The target is a putative transglycosylase SLT domain protein.

Target sequence: MCICNFAFADCIADIAKQNDLNEMDLRAIVKVESNNNPKAIHRDRNGSVSYGLMQINSIHLAELRKKKIYAKDLFHACTNVRFGATLIRRNLDRYKTMDRAIAMYNPGDPRYVRKVKLARAQIRREQMLSDFVHERPLQLADN

Starting minibinder sequence: MTQEEALQIPRIRRFFRELQATLRRVRALPPERRGSPRVQRLVQQVFFAFAQIINPAEDDAPEAQLQAAYRRFERLLRRLQAAI

Computed backbone of the complex, before any changes:
Amino acid sequence: MCICNFAFADCIADIAKQNDLNEMDLRAIVKVESNNNPKAIHRDRNGSVSYGLMQINSIHLAELRKKKIYAKDLFHACTNVRFGATLIRRNLDRYKTMDRAIAMYNPGDPRYVRKVKLARAQIRREQMLSDFVHERPLQLADN
Amino acid sequence: MTQEEALQIPRIRRFFRELQATLRRVRALPPERRGSPRVQRLVQQVFFAFAQIINPAEDDAPEAQLQAAYRRFERLLRRLQAAI
Repeated sequence: MCICNFAFADCIADIAKQNDLNEMDLRAIVKVESNNNPKAIHRDRNGSVSYGLMQINSIHLAELRKKKIYAKDLFHACTNVRFGATLIRRNLDRYKTMDRAIAMYNPGDPRYVRKVKLARAQIRREQMLSDFVHERPLQLADN
Repeated sequence: MTQEEALQIPRIRRFFRELQATLRRVRALPPERRGSPRVQRLVQQVFFAFAQIINPAEDDAPEAQLQAAYRRFERLLRRLQAAI
């Protein structure tokens, strides 16, 4: 059996720290939104488009343009997650709990928080499996 | 409940110690046994069951749900122990 530990050049931990967020929440959202595909793109019936790892919606392009960030740049992994993390941070500041902050990232899906929490468990399983395969001591994520 | 808070619970720390001990036994198996589909499947199932205990799908999981997760982990751990 292939035990795969898919690692980007990993900016997610730093981005989470910069936003005072749990990196496992960001990793879980990336997995749910794009299955870790930085080139993911989805078109809604209303004409909006969602880009990259965190599926950043085109409604944000006006704000991003002020920072010289364009739609094409949202296919770069770290650029995408850096902006998506600010959206989660804004939700956390506004809605006060992480569950609500996550829910409001995709309010049209009543199962979204559950999907993200299950993805967290799957990622933790994958990390523990990788530690086991590479003969590292088994550790919980926040050692 | 955070992962740090879960580790403060004595029962979860005992599960973690039992898991580590069992994994040392898996690692000591000959490579062909360690790589068998059954052992690998059980290892993955045990890891996922433990991850569910320390990182439940809902922050305020009902006690019945938590106890079911404990029983599932213990059952899968015993199956892995029996397979090695």

Every structure and binding outcome here is computed, with binding judged from predicted interfaces rather than measured.

Trial 1 makes two changes to the binder, E4Y and R27S. E4, in helix 1, has no lasting contact with the target. R27, in helix 2, hydrogen-bonds to the backbone of target F132 and lies against F132 and E135. Computed binding goes down, and the starting sequence remains the working design. The variant cannot be placed reliably on the target. Serine is probably too short to keep the arginine's hydrogen bond, though the tyrosine may share the blame.

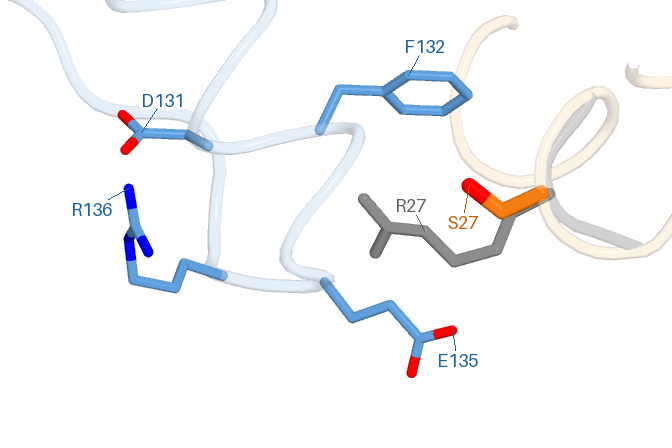
R27S on the earlier pose near target D131, F132, E135 and R136, with the old side chain gray, the new one orange and target residues blue. These views use one predicted model apiece and draw its polar contacts as dashes; the discussion ignores those that don't recur across predictions.

Trial 2 pairs L23G with I54V. Binder L23, in helix 2, rests against target F132, while I54, in helix 4, only grazes target R124 and L140. Computed binding goes down, so neither change is kept. No dependable complex emerges. Glycine removes a hydrophobic side chain and tends to loosen a helix, which makes it a plausible cause, but the two changes are not tested separately.

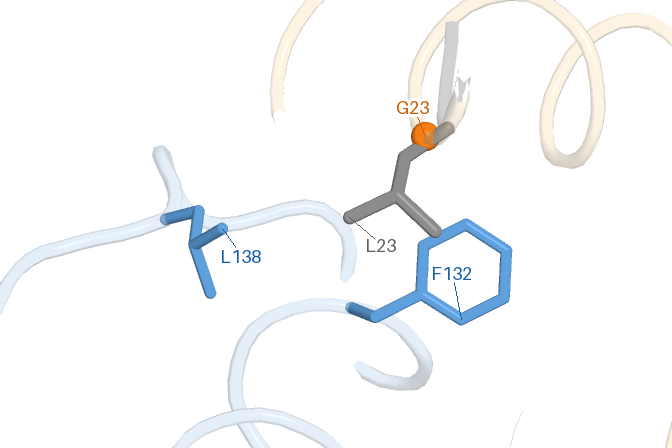
L23G overlaid on the earlier pose, beside target F132 and L138.

Trial 3 introduces F47H and A51W, both in binder helix 4. F47 sits among target R125, M128, L129, F132 and L138, and A51 lies against target A121 and R124. The pair sends computed binding down and is dropped. The binder's position becomes uncertain. Histidine may be too polar for the largely hydrophobic surroundings of position 47, and tryptophan may not fit in the space an alanine occupies; either could be enough.

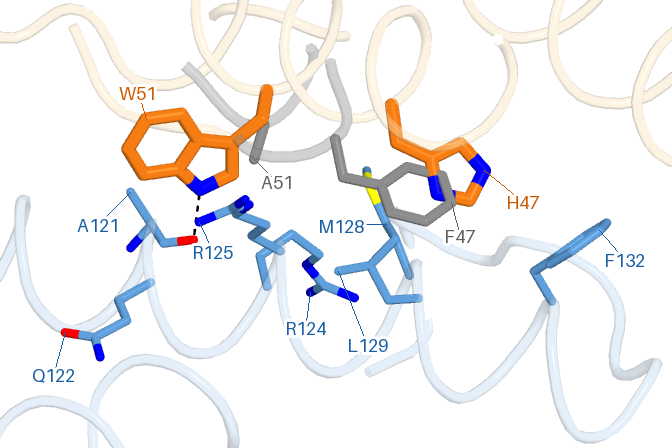
F47H and A51W with target A121, R124, R125, M128, L129 and F132.

Trial 4 combines Q44L and F47W. Binder Q44 touches target L129, one helical turn from where F47 meets the patch around target M128 and L129. Computed binding goes down, leaving the working design as it was. The prediction settles on no clear arrangement. Both new residues are hydrophobic, so added hydrophobicity does not seem sufficient here. The larger ring at 47 might crowd the patch, although the leucine cannot be ruled out.

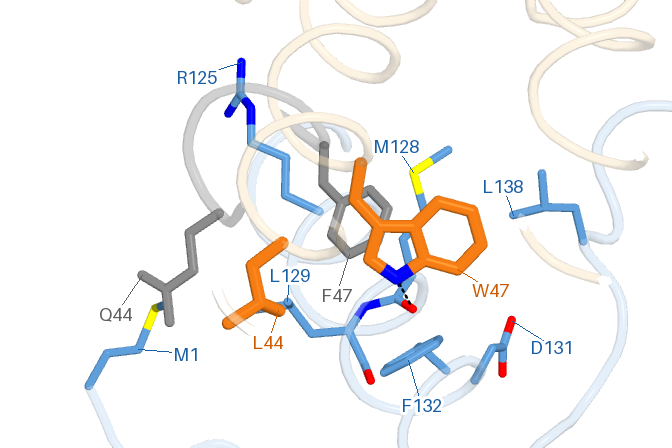
F47W and Q44L near target R125, M128, L129, F132 and L138.

In trial 5 the change is F16R. Binder F16, in helix 2, leans on L138 and L140 in the loop near the target's C-terminus. With arginine there, computed binding goes down, and F16 stays. The variant has no trustworthy placement. The likely problem is that two leucines offer a good surface for an aromatic ring but nothing to compensate a partly buried charge.

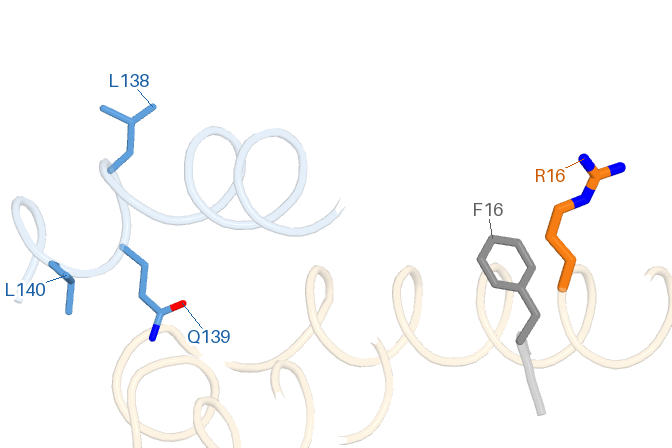
F16R beside target L138, Q139 and L140.

Trial 6 tests Q52E in binder helix 4, where the glutamine makes only glancing contact with target L118 and A121. Computed binding goes down and the change is discarded. The complex is no longer predicted with confidence. Such light contacts do not explain the loss well, though a negative charge may be costly next to these nonpolar residues.

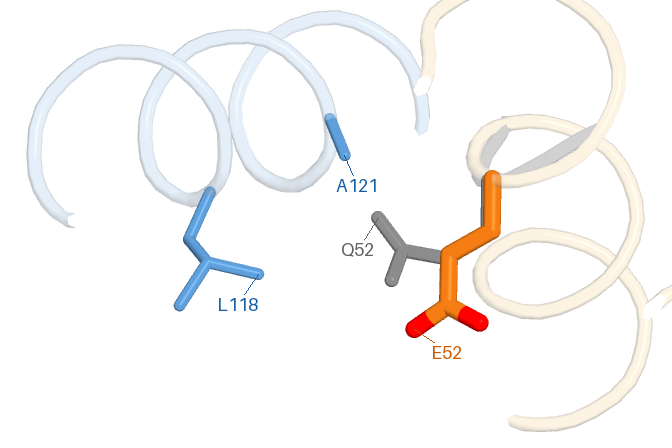
Q52E overlaid on the earlier pose, near target L118 and A121.

Trial 7 makes the change V43M. This valine, in binder helix 4, just brushes target L129. Computed binding goes up, and V43M enters the working design. M43 lies against target F132, while binder F47 gives up its contact with target L138. The longer, flexible methionine appears to reach a ring that valine cannot, adding to the hydrophobic cover that binder L23 and V26 already give it.

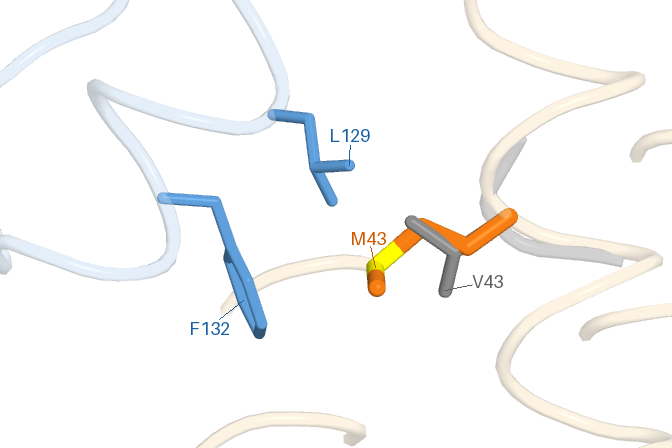
V43M with target L129 and F132.

Trial 8 tries F47M. In the working design, binder F47 contacts target R125, M128 and L129. Computed binding holds about level, so the phenylalanine is retained. M47 keeps M128 and L129 and trades R125 for F132, and binder Q20 picks up a contact with target L138. This suggests that position 47 does not need an aromatic ring, and that a flexible nonpolar chain can fill much the same space.

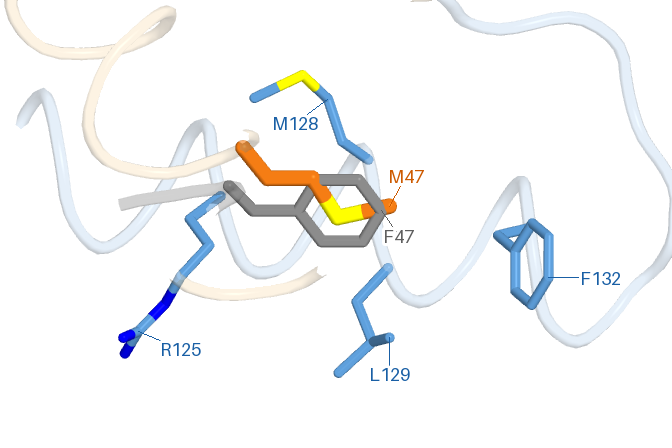
F47M among target R125, M128, L129 and F132.

The change in trial 9 is R27E. Binder R27 still hydrogen-bonds to the backbone of target F132 and rests on F132 and E135. Computed binding goes down sharply, and the arginine is kept. No reliable bound position is found. Glutamate cannot donate that hydrogen bond, and it would bring a negative charge close to target E135. Together with the serine variant, this points to a need for a long hydrogen-bond donor.

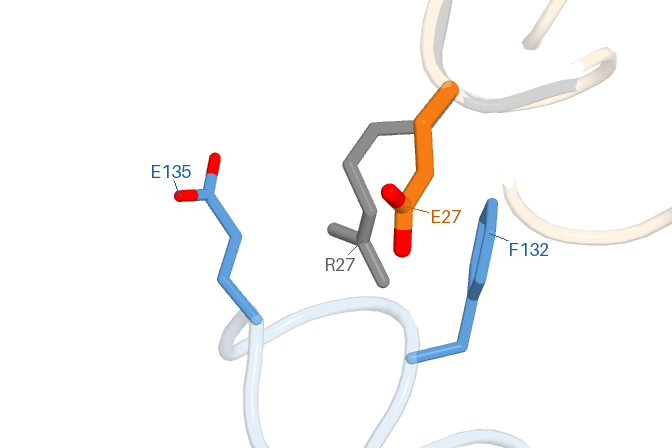
R27E overlaid on the earlier pose, next to target F132 and E135.

Trial 10 turns to binder helix 1 with Q3M. In the working design, Q3 lies along target L140, A141 and D142 and hydrogen-bonds to D142. The result is a large step down in computed binding, and the change is set aside. The binder's location is left unresolved. Methionine is close to glutamine in size but lacks its polar tip, so hydrogen bonding probably matters at this end of the interface.

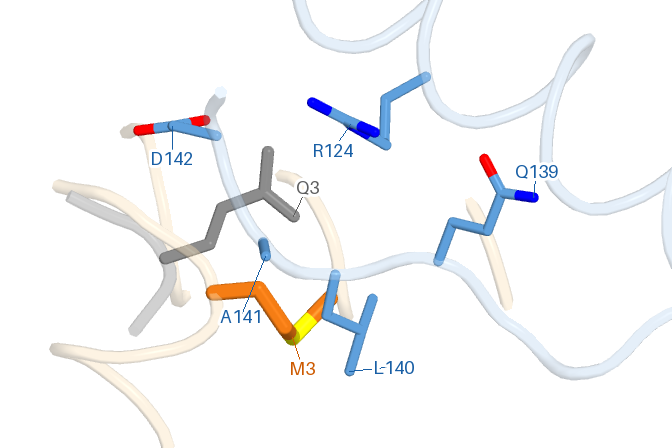
Q3M overlaid on the earlier pose, near target R124, L140, A141 and D142.

Trial 11 tests D59S. Binder D59, in helix 4, forms a salt bridge with target K117 but also sits against the like-charged target D99. Computed binding is essentially unchanged, and the working design keeps D59. The serine makes no persistent target contact, and elsewhere binder E4 comes close to target D142, another pairing of like charges. Losing an attraction and a repulsion together may roughly cancel out.

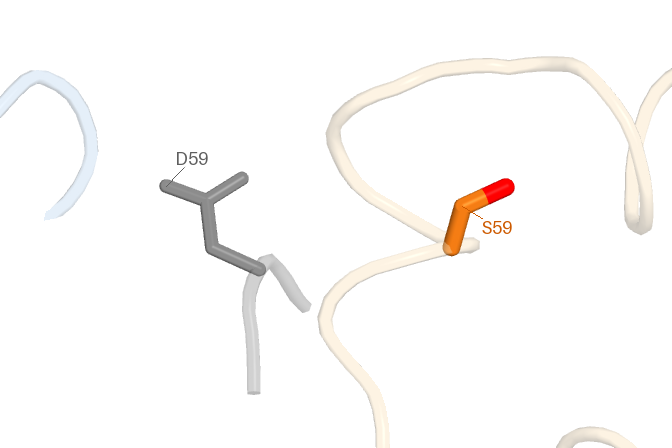
D59S with the old binder overlaid on the new pose and no target residue close enough to draw.

Trial 12 makes the change L23F. Binder L23 now touches both F132 and L138 of the target. Computed binding goes down a long way, so the leucine stays. The prediction gives no convincing complex. A rigid ring is probably too bulky for the space between these residues. Since the glycine variant also lost ground, albeit with a second change, this position seems to suit a medium-sized hydrophobic side chain.

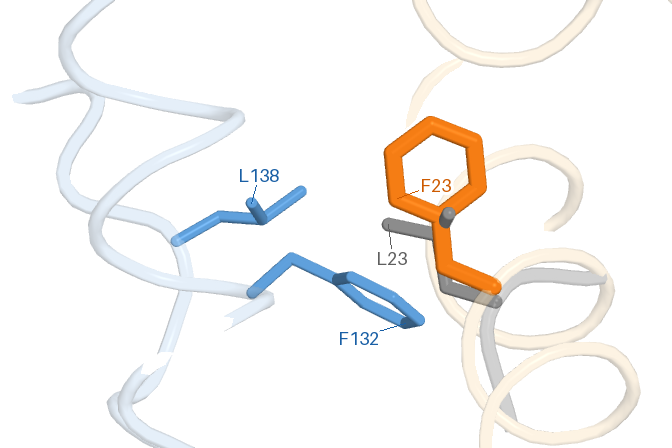
L23F overlaid on the earlier pose, beside target F132 and L138.

Trial 13 tries Q3E, replacing the binder glutamine that runs along target L140, A141 and D142 and hydrogen-bonds to D142. Computed binding goes up, and Q3E joins V43M in the working design. E3 forms a salt bridge with target R124, hydrogen-bonds to the backbone of A141, and lies against R124 and L140. The carboxylate seems to engage the target's helix and terminal loop at once, through polar interactions that methionine could not offer.

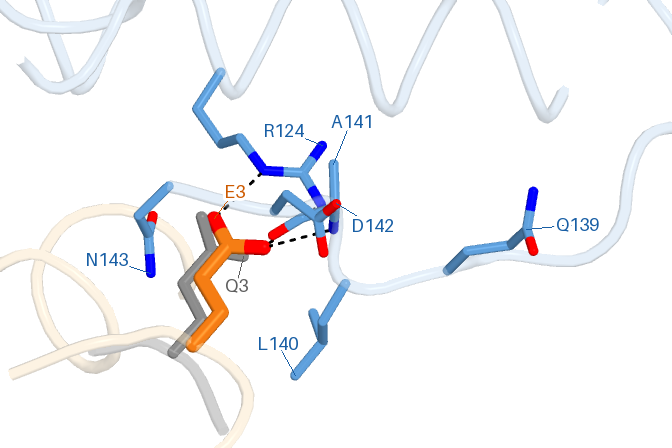
Q3E with target R124, L140, A141, D142 and N143.

In trial 14 the change is F47Q, at the binder position that meets target R125, M128 and L129. Computed binding goes down steeply, and F47 is retained. The variant has no well-defined place on the target. Glutamine is about as long as the tolerated methionine, which suggests that the trouble is a polar amide in a hydrophobic patch rather than size.

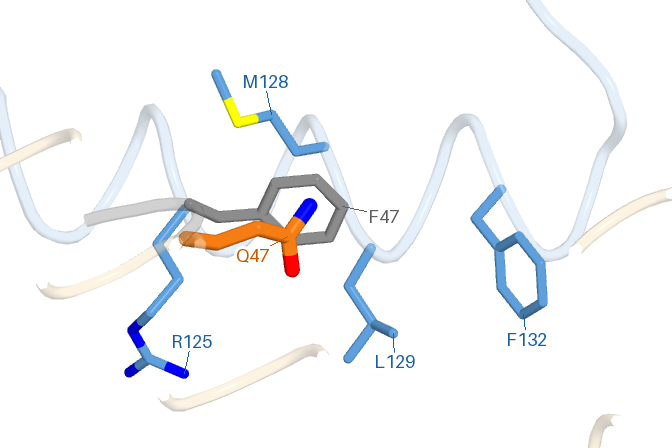
F47Q near target R125, M128, L129 and F132.

Trial 15 returns to F47M, now in a working design that carries E3. Binder F47 again starts against target R125, M128 and L129. Computed binding goes up, and M47 is carried forward. The methionine touches target M128, L129 and F132, and binder Q20 gains target L138. Binder E3 loses its close packing with target R124 and L140, though no loss of its salt bridge is seen. The gained contacts match those in trial 8, so they do not explain the different outcome; the value of a change may depend on the rest of the sequence.

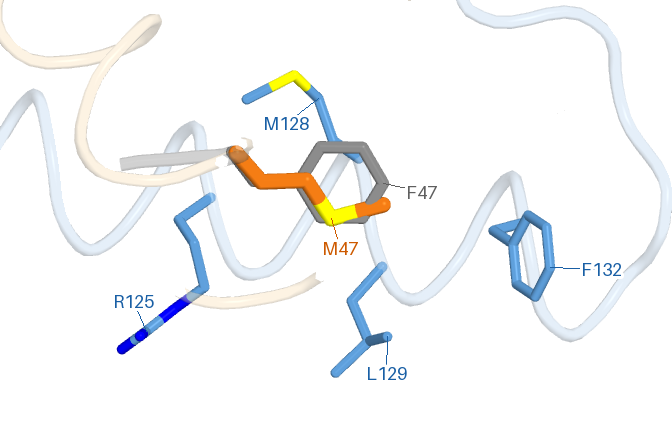
F47M with target R125, M128, L129 and F132.

Trial 16 revisits Q52E in the updated working design, where binder Q52 still only skims target L118 and A121. Computed binding goes down by a wide margin, and the glutamine stays. Again the binder cannot be positioned with confidence. The contacts give no clear reason, but losses in two backgrounds suggest that this position tolerates a negative charge poorly, even with target R125 in the vicinity.

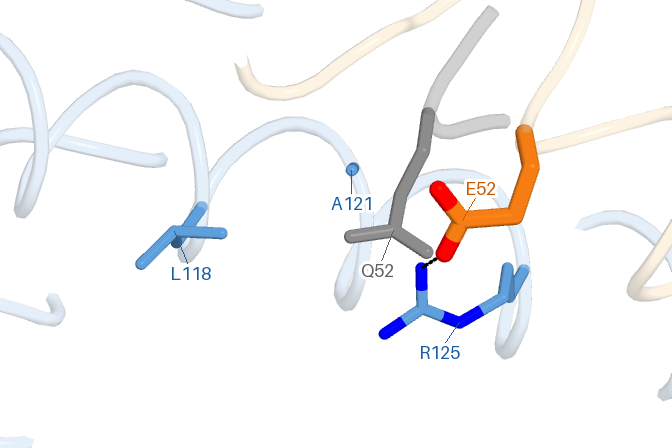
Q52E near target L118, A121 and R125.

Trial 17 combines F16R and Q52E. Binder F16 rests on target L138 and L140, and Q52 lightly touches target L118 and A121. Computed binding goes far down, and both changes are rejected. No credible complex is predicted. Each change was unfavorable alone, and adding opposite charges at these separate sites brings no sign of compensation.

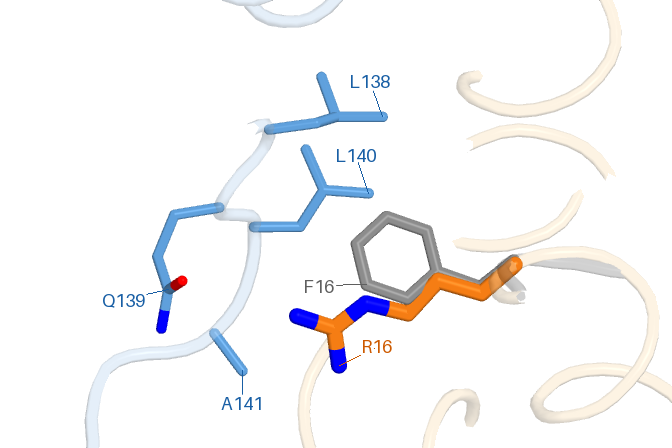
F16R overlaid on the earlier pose, beside target L138, Q139, L140 and A141.

Trial 18 pairs V46A with P56A in binder helix 4. V46 has no lasting target contact, and P56 only grazes target K117. Computed binding goes up, and both changes enter the working design. Neither alanine contacts the target consistently, but other binder residues gather around target R124: I54 lies against it, N55 moves its hydrogen bond there from target R120, and E58 forms a salt bridge with it. Replacing a proline may let the helix settle into a more regular shape, although the gain cannot be assigned to either change alone.

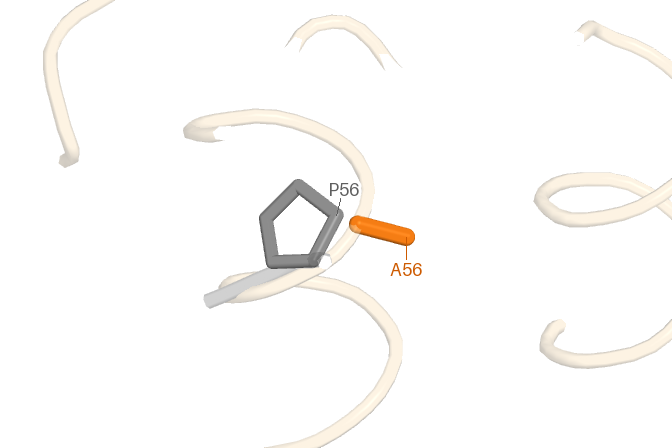
P56A with the old binder overlaid on the new pose and no target residue near enough to draw.

The best design overall carries Q3E, V43M, V46A, F47M and P56A. Its computed binding is far above that of the starting design, and its interface is predicted with confidence.

Final sequence: MTEEEALQIPRIRRFFRELQATLRRVRALPPERRGSPRVQRLMQQAMFAFAQIINAAEDDAPEAQLQAAYRRFERLLRRLQAAI

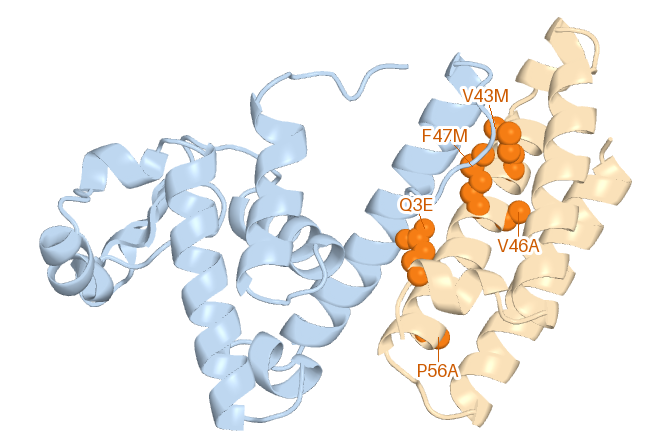
The whole final complex, with the target pale blue, the binder pale orange and side chains that differ from the start as orange spheres.

Against this target, the predictions favor a well-fitted hydrophobic surface over target M128, L129, F132, L138 and L140. Binder F16 covers the two loop leucines with help from L7, L19 and Q20, while L23, V26 and M43 surround target F132. Position 47 does best with a flexible nonpolar chain such as methionine, and Q44, F48 and A51 extend the contact along the target's helix.

Around that surface, the predictions favor specific polar partners. Target R124 pairs with binder E3 and E58 and hydrogen-bonds to N55. The target's backbone is engaged at A141 by binder E3 and at F132 by R27, a position that appears to need a long donor. Binder E58 also reaches target R120, and D59 bridges to K117 and R120, although D59 was replaceable in an earlier design. Alanines at binder 46 and 56 are favored as a pair, apparently through indirect effects.

The predictions argue against arginine at binder position 16, glutamine at 47, phenylalanine at 23, methionine at 3, and glutamate at 27 or 52. Glycine at 23, serine at 27, histidine at 47 and tryptophan at 47 or 51 are also suspect, but each was tried only alongside another change.